# A minibinder against a Nocardia KTSC domain-containing protein

The starting design is an 83-residue minibinder that sits on a KTSC domain-containing protein from Nocardia by pairing its first strand with a target strand and laying its third helix alongside. All structures and outcomes here are computed, so read every effect on binding as a prediction, not a measurement.

Target sequence: MFDHISVRMSGLAAGRYVAVNYDSTGNTVDVSFDTHKVSLSVLDAAALSDAITTALDTYSSNLRVVF

Starting binder: DKPIIEITLDGDTLRIELGEDADYDEVIREVAEFLSKNLPGVSKKEVEDFLLDIHEKTGSNDPLIFFVFVVQIVIKIIRRANQ

The two are predicted to dock like this:
Amino acid sequence: MFDHISVRMSGLAAGRYVAVNYDSTGNTVDVSFDTHKVSLSVLDAAALSDAITTALDTYSSNLRVVF
Amino acid sequence: DKPIIEITLDGDTLRIELGEDADYDEVIREVAEFLSKNLPGVSKKEVEDFLLDIHEKTGSNDPLIFFVFVVQIVIKIIRRANQ
Repeated sequence: MFDHISVRMSGLAAGRYVAVNYDSTGNTVDVSFDTHKVSLSVLDAAALSDAITTALDTYSSNLRVVF
Repeated sequence: DKPIIEITLDGDTLRIELGEDADYDEVIREVAEFLSKNLPGVSKKEVEDFLLDIHEKTGSNDPLIFFVFVVQIVIKIIRRANQ
């Protein structure tokens, strides 16, 4: 399978970054924002990801309607 | 500074710069190629179809929003591997 996956984004304002890390040893997904870190089960991470995507889709739809 | 997304799979890294002039169709193809090449059982077309569909629905070229979509497909792949 795979042991380690990392997706990170840098170049944000004020040198901030966002990262999502998976390590098969713990089978958890860690979400990091600067100094804050949240460790989630794979199922909880999937639910969070779906919720964020849904919220972003709703936001984009509202912008198109208003503008 | 241009926003940068880095995807690392067991020591292989894809680095993507998402400036104002970024071609998201090409970026999506690059991400799909990288994921399918490095992850067993992942189809390039599957990743392309997912990222294109959700990018079109949101209608946004915001790099942070695209980052969220990349994370979402990665988490779906992880979840499938755990089943």

Residues belong to the binder unless marked as the target's. Ile4, Glu6, Thr8 and Asp10 form backbone hydrogen bonds with target Ser10, Arg8, Ser6 and His4. Helix 3 covers a largely hydrophobic surface that includes target Phe2, Ile5, Val7 and Met9, while helix 2 meets the target helix around Thr53 and Ser60. Each mutant is compared with the parent sequence, the best design up to that point.

## The paired strand and its neighbors

Ile4Gln with Val70Trp gives a large predicted loss. The model cannot place this mutant reliably. Ile4 in the parent bonds to target Ser10 through its backbone, which glutamine could also do, while Val70 just reaches target Val7. Crowding by tryptophan is plausible, but the mutations are not tested separately.

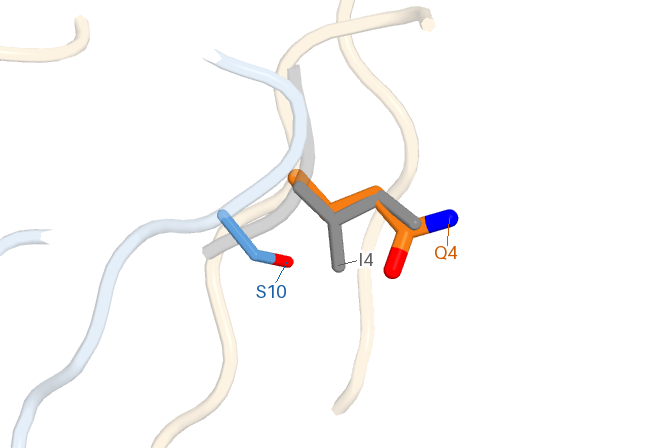
Ile4Gln overlaid on the parent pose near target Ser10, with the old side chain gray, the new one orange and the target blue. Throughout, dashed lines are the polar contacts of just the one model drawn; a bond that most other predictions lack is treated as absent in the text.

Lys2Ile with Ile5Leu makes predicted binding much stronger, and this becomes the parent sequence. Position 2 still only grazes target Ser10 and Gly11, and position 5 still rests on target Met9. Elsewhere, Pro63 replaces Leu64 against that methionine, Pro3 meets target Leu12, and Thr58 meets target Leu56. The surrounding packing may settle better, though neither mutation can be credited alone.

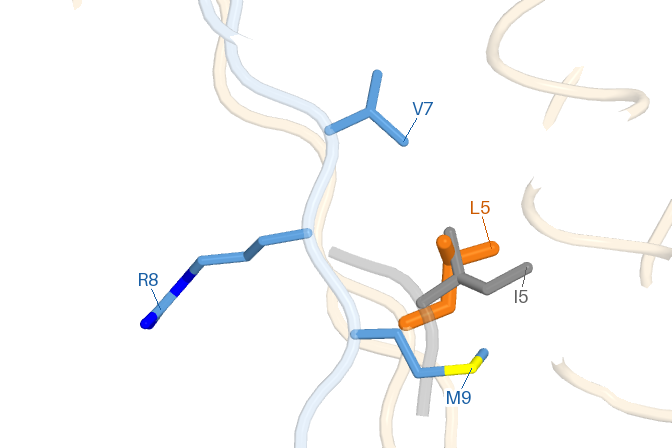
Ile5Leu beside target Val7, Arg8 and Met9.

Asp1Ser with Ile4Thr is level with the parent by the score and is not kept. Serine exchanges packing against target Gly11 for a hydrogen bond to its backbone. Threonine preserves the bond to target Ser10, as expected for a main-chain interaction.

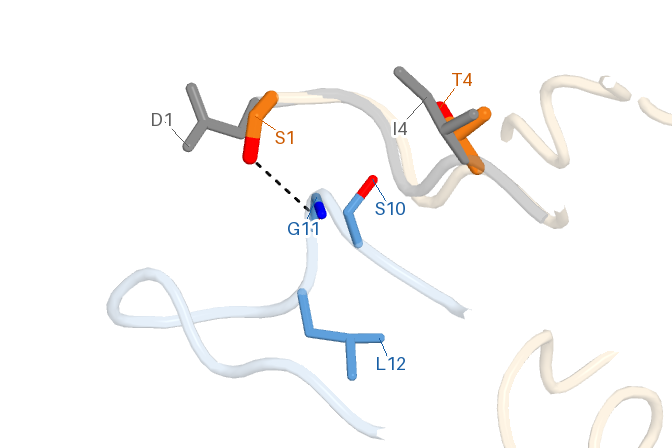
Ile4Thr and Asp1Ser with target Ser10, Gly11 and Leu12.

Combining Asp1Ser and Ile4Thr with Asp12Lys also leaves predicted binding about unchanged, so the parent stays. Here Ser1 only brushes target Gly11, and the strand pairing at position 4 holds. Position 12 has no lasting target contact with either charge, which may explain why the reversal is tolerated.

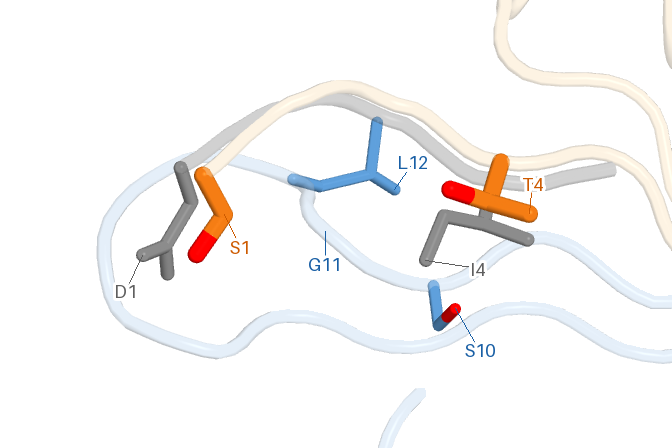
Ile4Thr and Asp1Ser near target Ser10, Gly11 and Leu12.

Phe67Leu with Ala81Ile performs about like the parent in silico and is set aside. Phe67 spans target Val7, Arg8, Met9, Val18 and Ala19, whereas leucine reaches only Met9 and Val18 of that patch. Position 81 stays against target Phe2. A smaller hydrophobic residue appears adequate at 67, at least alongside Ile81.

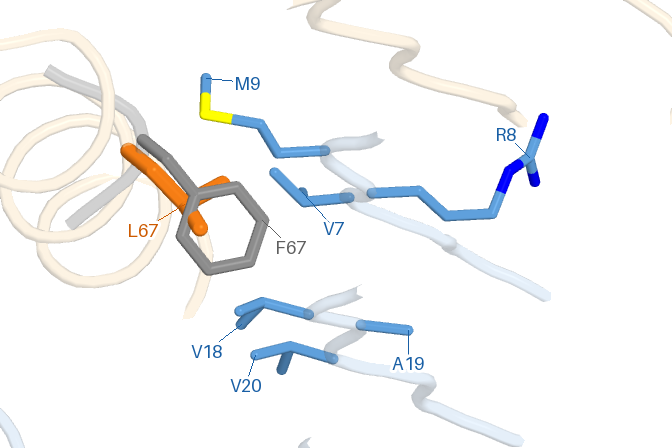
Phe67Leu with target Val7 to Met9 and Val18 to Val20.

Asp1Asn with Glu6Arg is a far poorer predicted binder, with no dependable pose. In the parent, Asp1 touches target Gly11 and Glu6 forms a salt bridge with target Arg8. Arginine would turn that attraction into repulsion across the paired strands, a likely contributor to the loss.

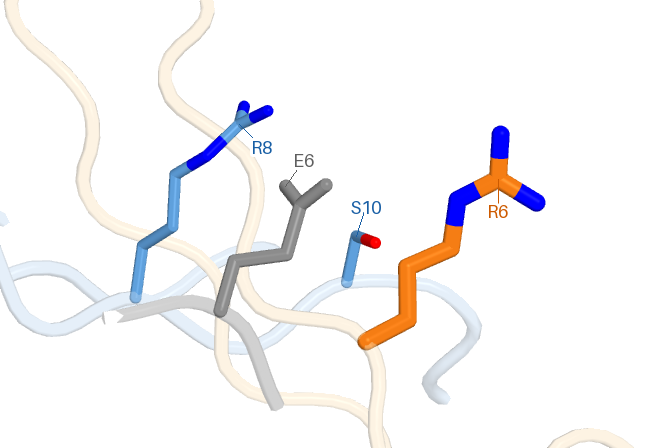
Glu6Arg overlaid on the parent pose near target Arg8 and Ser10.

## The chain ends and the flanks of the strand

Asp1Ser with Asn82Leu yields a predicted gain and is carried forward. Asn82 hydrogen-bonds to target Asn27; leucine instead lies against both that residue and target Val42, extending the nonpolar face of helix 3. Ser1 bonds to the backbone of target Gly11. Since the earlier mutants containing Asp1Ser are neutral, Leu82 is the likelier source, although it is not isolated.

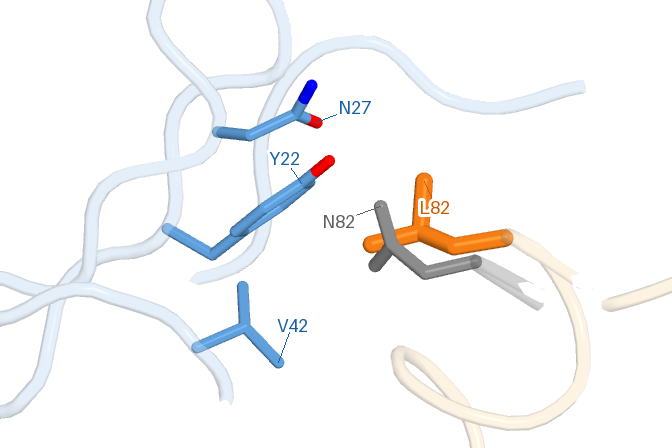
Asn82Leu among target Tyr22, Asn27 and Val42.

Leu9Ala, Asp10Met and Glu56Ser together make little difference to predicted binding and are not adopted. Alanine gives up target Ile5. Methionine keeps target Phe2 and loses the hydrogen bonds to target Asp3 and His4, but also removes a negative charge near that aspartate. Ser56 loses a bond to target Arg64. New packing of Leu39 on target Ile5, and of Pro40 and Ile77 on target Phe2, may compensate.

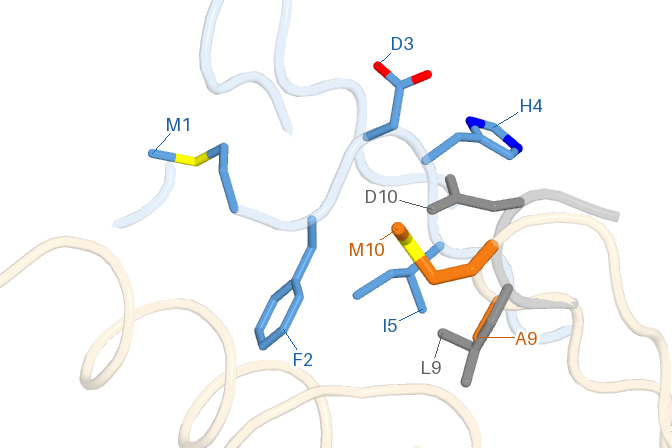
Asp10Met and Leu9Ala beside target Met1 through Ile5.

Pro3Leu, Leu9Asn and Gly59Glu produce a mutant far inferior by the score. Leu3 adds target Met9 and Gly11 to the existing contact with target Leu12, but Asn9 only skims target Ile5, and Glu59 loses a faint contact with target Arg64. The salt bridge from Glu6 to target Arg8 also disappears. Because alanine is tolerated at 9 in the previous mutant, any cost there may owe more to polarity than to lost packing.

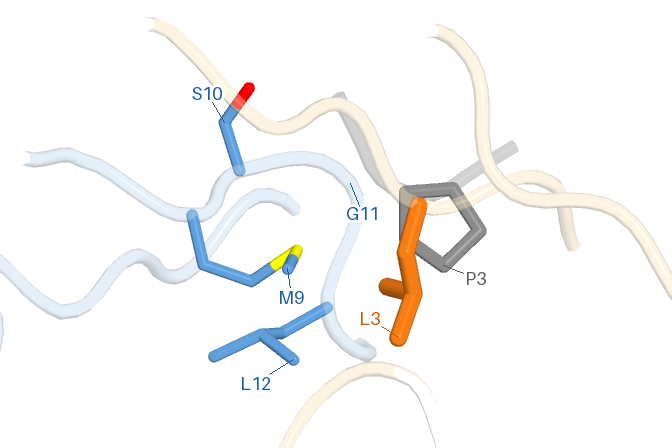
Pro3Leu beside target Met9 through Leu12.

## The hydrophobic face of helix 3

With Pro3Val, Lys57Glu and Phe67Arg, predicted binding is much weaker and the binder's placement becomes uncertain. The parent has Pro3 on target Leu12, the Lys57 backbone bonded to target Arg64, and Phe67 over target Val7, Met9, Val18 and Val20. Burying a charge in that nonpolar patch is probably costly, though the other mutations may contribute.

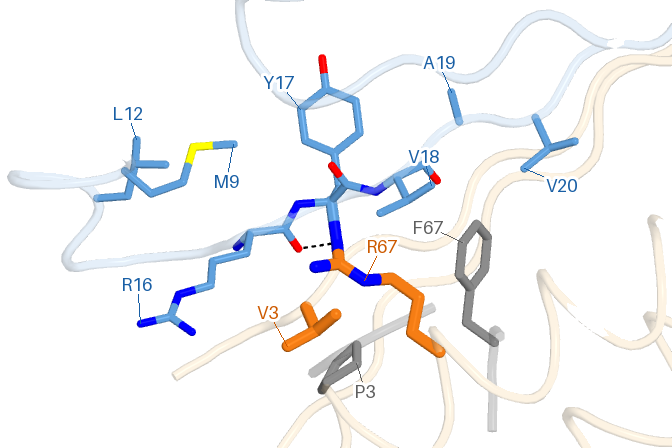
Phe67Arg and Pro3Val with target Met9, Leu12 and Arg16 through Val20.

Asp10His with Phe67Trp heavily underperforms in silico. No reliable complex remains to compare with the parent's bonds from Asp10 to target Asp3 and His4. Methionine at 10 forfeits those bonds in a neutral mutant, so suspicion falls on tryptophan being too bulky for the Phe67 site, without clearing histidine.

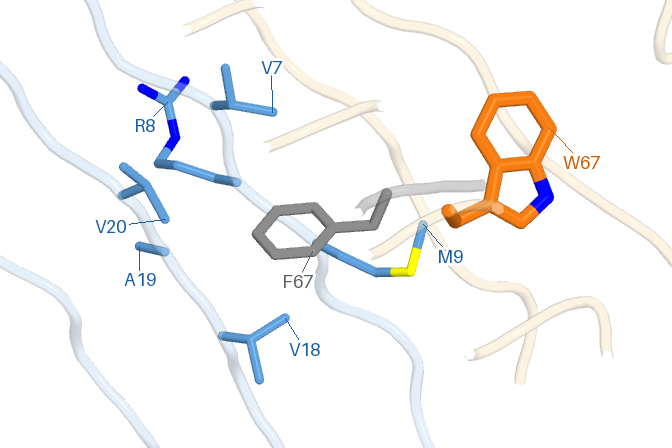
Phe67Trp overlaid on the parent pose near target Val7, Met9, Val18 and Val20.

Val68Leu with Arg79Val roughly ties the parent by the score and is not retained. Leu68 keeps target Ile52 but leaves target Leu56, and the shorter Val79 scarcely reaches target Val42 and Ala46, where arginine packs. The lost contacts seem dispensable.

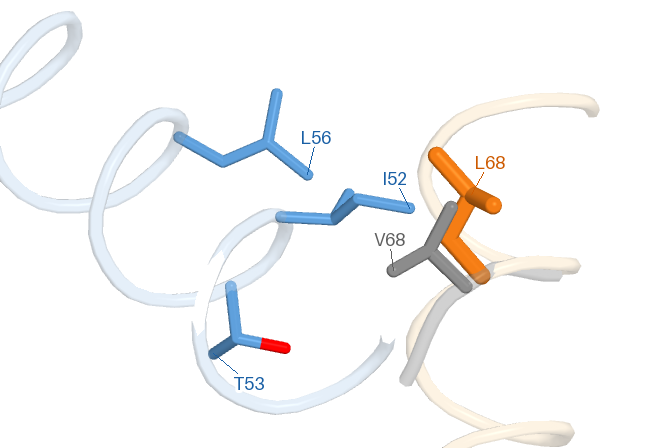
Val68Leu near target Ile52, Thr53 and Leu56.

Thr58Ser with Ile78Glu brings a large predicted loss and leaves the pose unresolved. Thr58 bonds to target Ser60 through its backbone, which serine could preserve. Ile78 nestles among target Phe2, Ile5, Tyr22 and Val42, where a carboxylate would shed water with no opposite charge to pair with. Glu78 is therefore the likelier cause.

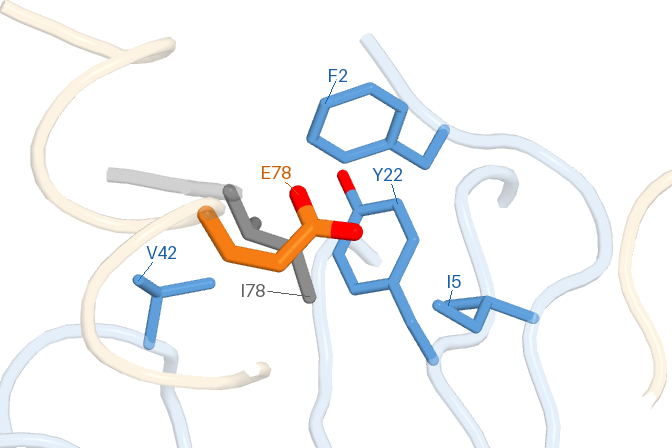
Ile78Glu among target Phe2, Ile5, Tyr22 and Val42.

## Strand side chains facing the target

Leu5Gln, Asp10Val and Ala81Met make a much poorer predicted binder that the model cannot dock with confidence. In the parent, Leu5 lies on target Met9, while Asp10 and Ala81 both touch target Phe2. A polar amide may suit the methionine poorly, but the simultaneous changes around target Phe2 leave the cause open.

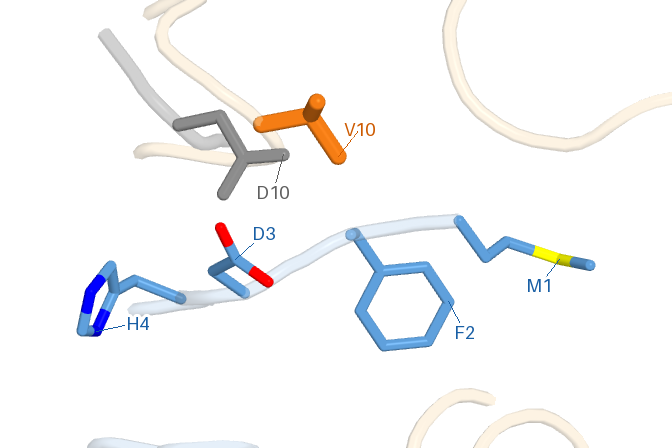
Asp10Val overlaid on the parent pose beside target Met1 through His4.

Leu5Asp with Pro63Val is far inferior by the score, again without a trustworthy pose. Both original residues press against target Met9. Aspartate would bring charge into this nonpolar contact, and replacing proline may alter the start of helix 3.

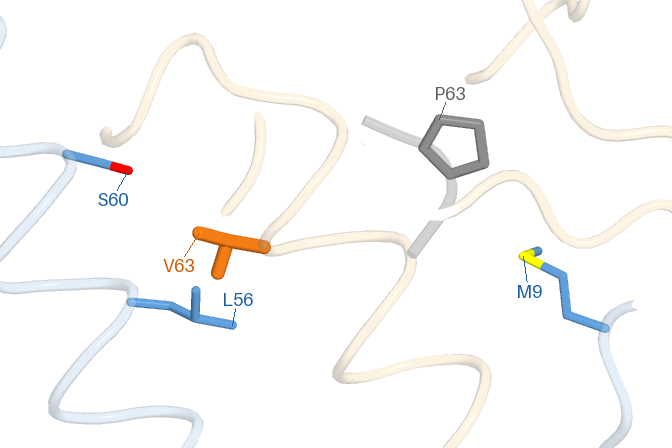
Pro63Val overlaid on the parent pose with target Met9, Leu56 and Ser60.

For Ile7Ser with Leu82Thr, predicted binding is much weaker and no clear binding mode emerges. The parent's Ile7 packs against target Val7, and Leu82 against target Asn27 and Val42. Earlier designs dock with polar asparagine at 82, which points to the loss of hydrophobic bulk at 7 as the more probable problem.

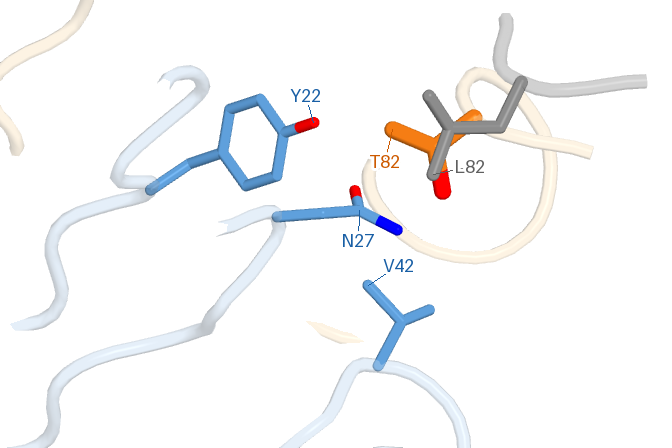
Leu82Thr near target Tyr22, Asn27 and Val42.

Leu5Trp with Gly59Thr underperforms by a wide margin in silico, and its placement is unreliable. Tryptophan may overfill the space Leu5 occupies beside target Met9. Gly59 hardly contacts target Arg64, but threonine could strain a loop that depends on glycine's flexibility.

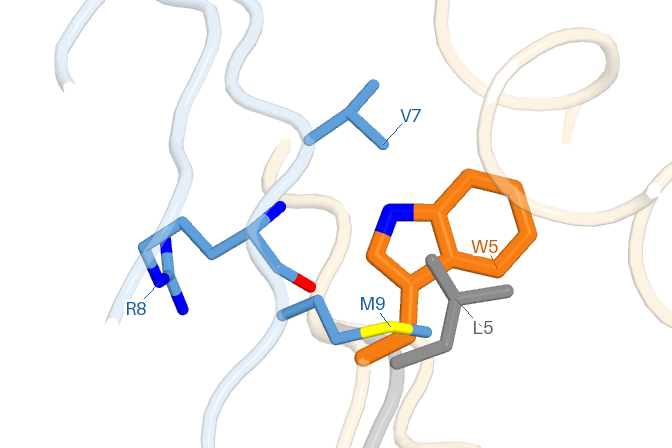
Leu5Trp overlaid on the parent pose beside target Val7, Arg8 and Met9.

## Helix 2 and the target helix

Leu9Ile, Ile54Arg and Arg79Val together are superior by the score, giving a new parent sequence. Ile9 maintains the packing on target Ile5, and Val79 again largely withdraws from target Val42 and Ala46. Position 54 trades packing on target Thr53 for a salt bridge with target Asp57, which Lys57 now also engages. This charge pairing plausibly explains the predicted gain, though no mutant isolates it.

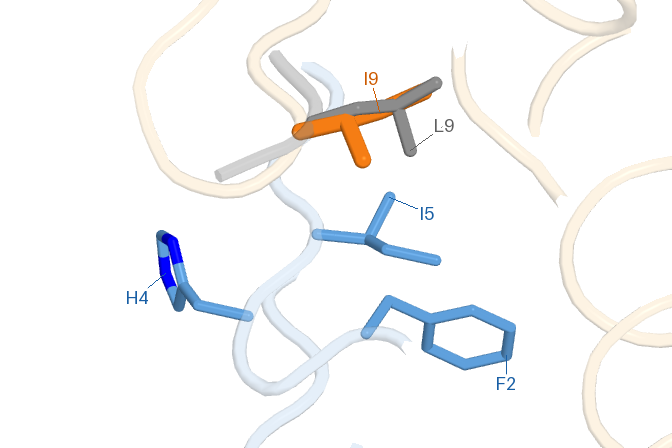
Leu9Ile beside target Phe2, His4 and Ile5.

Ser1Gly with Thr58Asp weakens predicted binding and is not kept. Glycine loses the hydrogen bond to target Gly11. Asp58 gains one to target Ser60, which threonine only grazes in this parent, but the salt bridge from Lys57 to target Asp57 and the packing of Leu5 on target Met9 are lost. The added negative charge may disturb the nearby charge pairing.

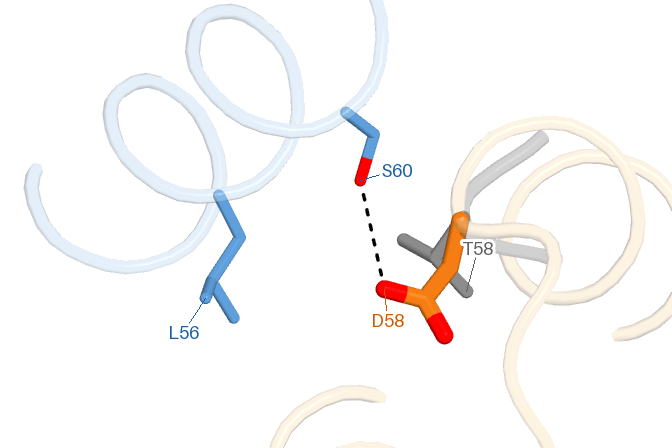
Thr58Asp near target Leu56 and Ser60.

## The whole interface

The best design overall carries Asp1Ser, Lys2Ile, Ile5Leu, Leu9Ile, Ile54Arg, Arg79Val and Asn82Leu. It is a far better predicted binder than the start, and its interface is modeled with confidence.

Final binder: SIPILEITIDGDTLRIELGEDADYDEVIREVAEFLSKNLPGVSKKEVEDFLLDRHEKTGSNDPLIFFVFVVQIVIKIIVRALQ

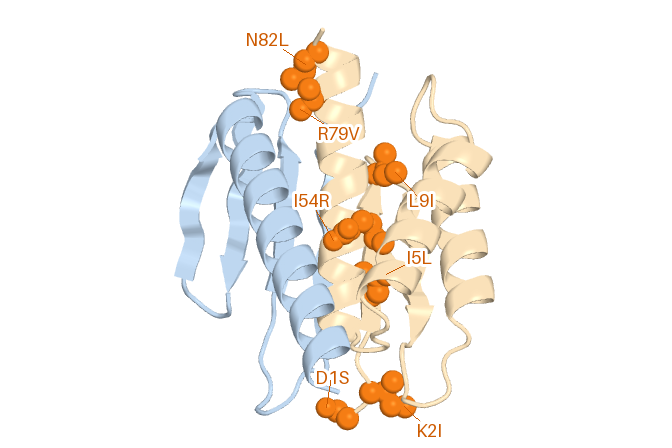
The final complex, with the target pale blue, the binder pale orange and side chains that differ from the start as orange spheres.

The predictions favor a strand paired with the target's His4 to Ser10 segment, with medium-sized aliphatic residues at binder positions 5, 7 and 9 against target Met9, Val7 and Ile5, and glutamate at 6 opposite target Arg8. On helix 3, they favor phenylalanine or leucine at 67, isoleucine at 78 and leucine at 82 to cover the target's nonpolar surface. On helix 2, positive side chains at 54 and 57 appear to suit target Asp57. Positions 4, 12, 68, 79 and 81 each accept at least one substitution.

Because the mutations come in combinations, the cautions are inferences. The predictions argue against polar or charged residues at 5, 7, 9, 67 and 78, tryptophan at 5, 67 and 70, positive charge at 6 and negative charge at 58.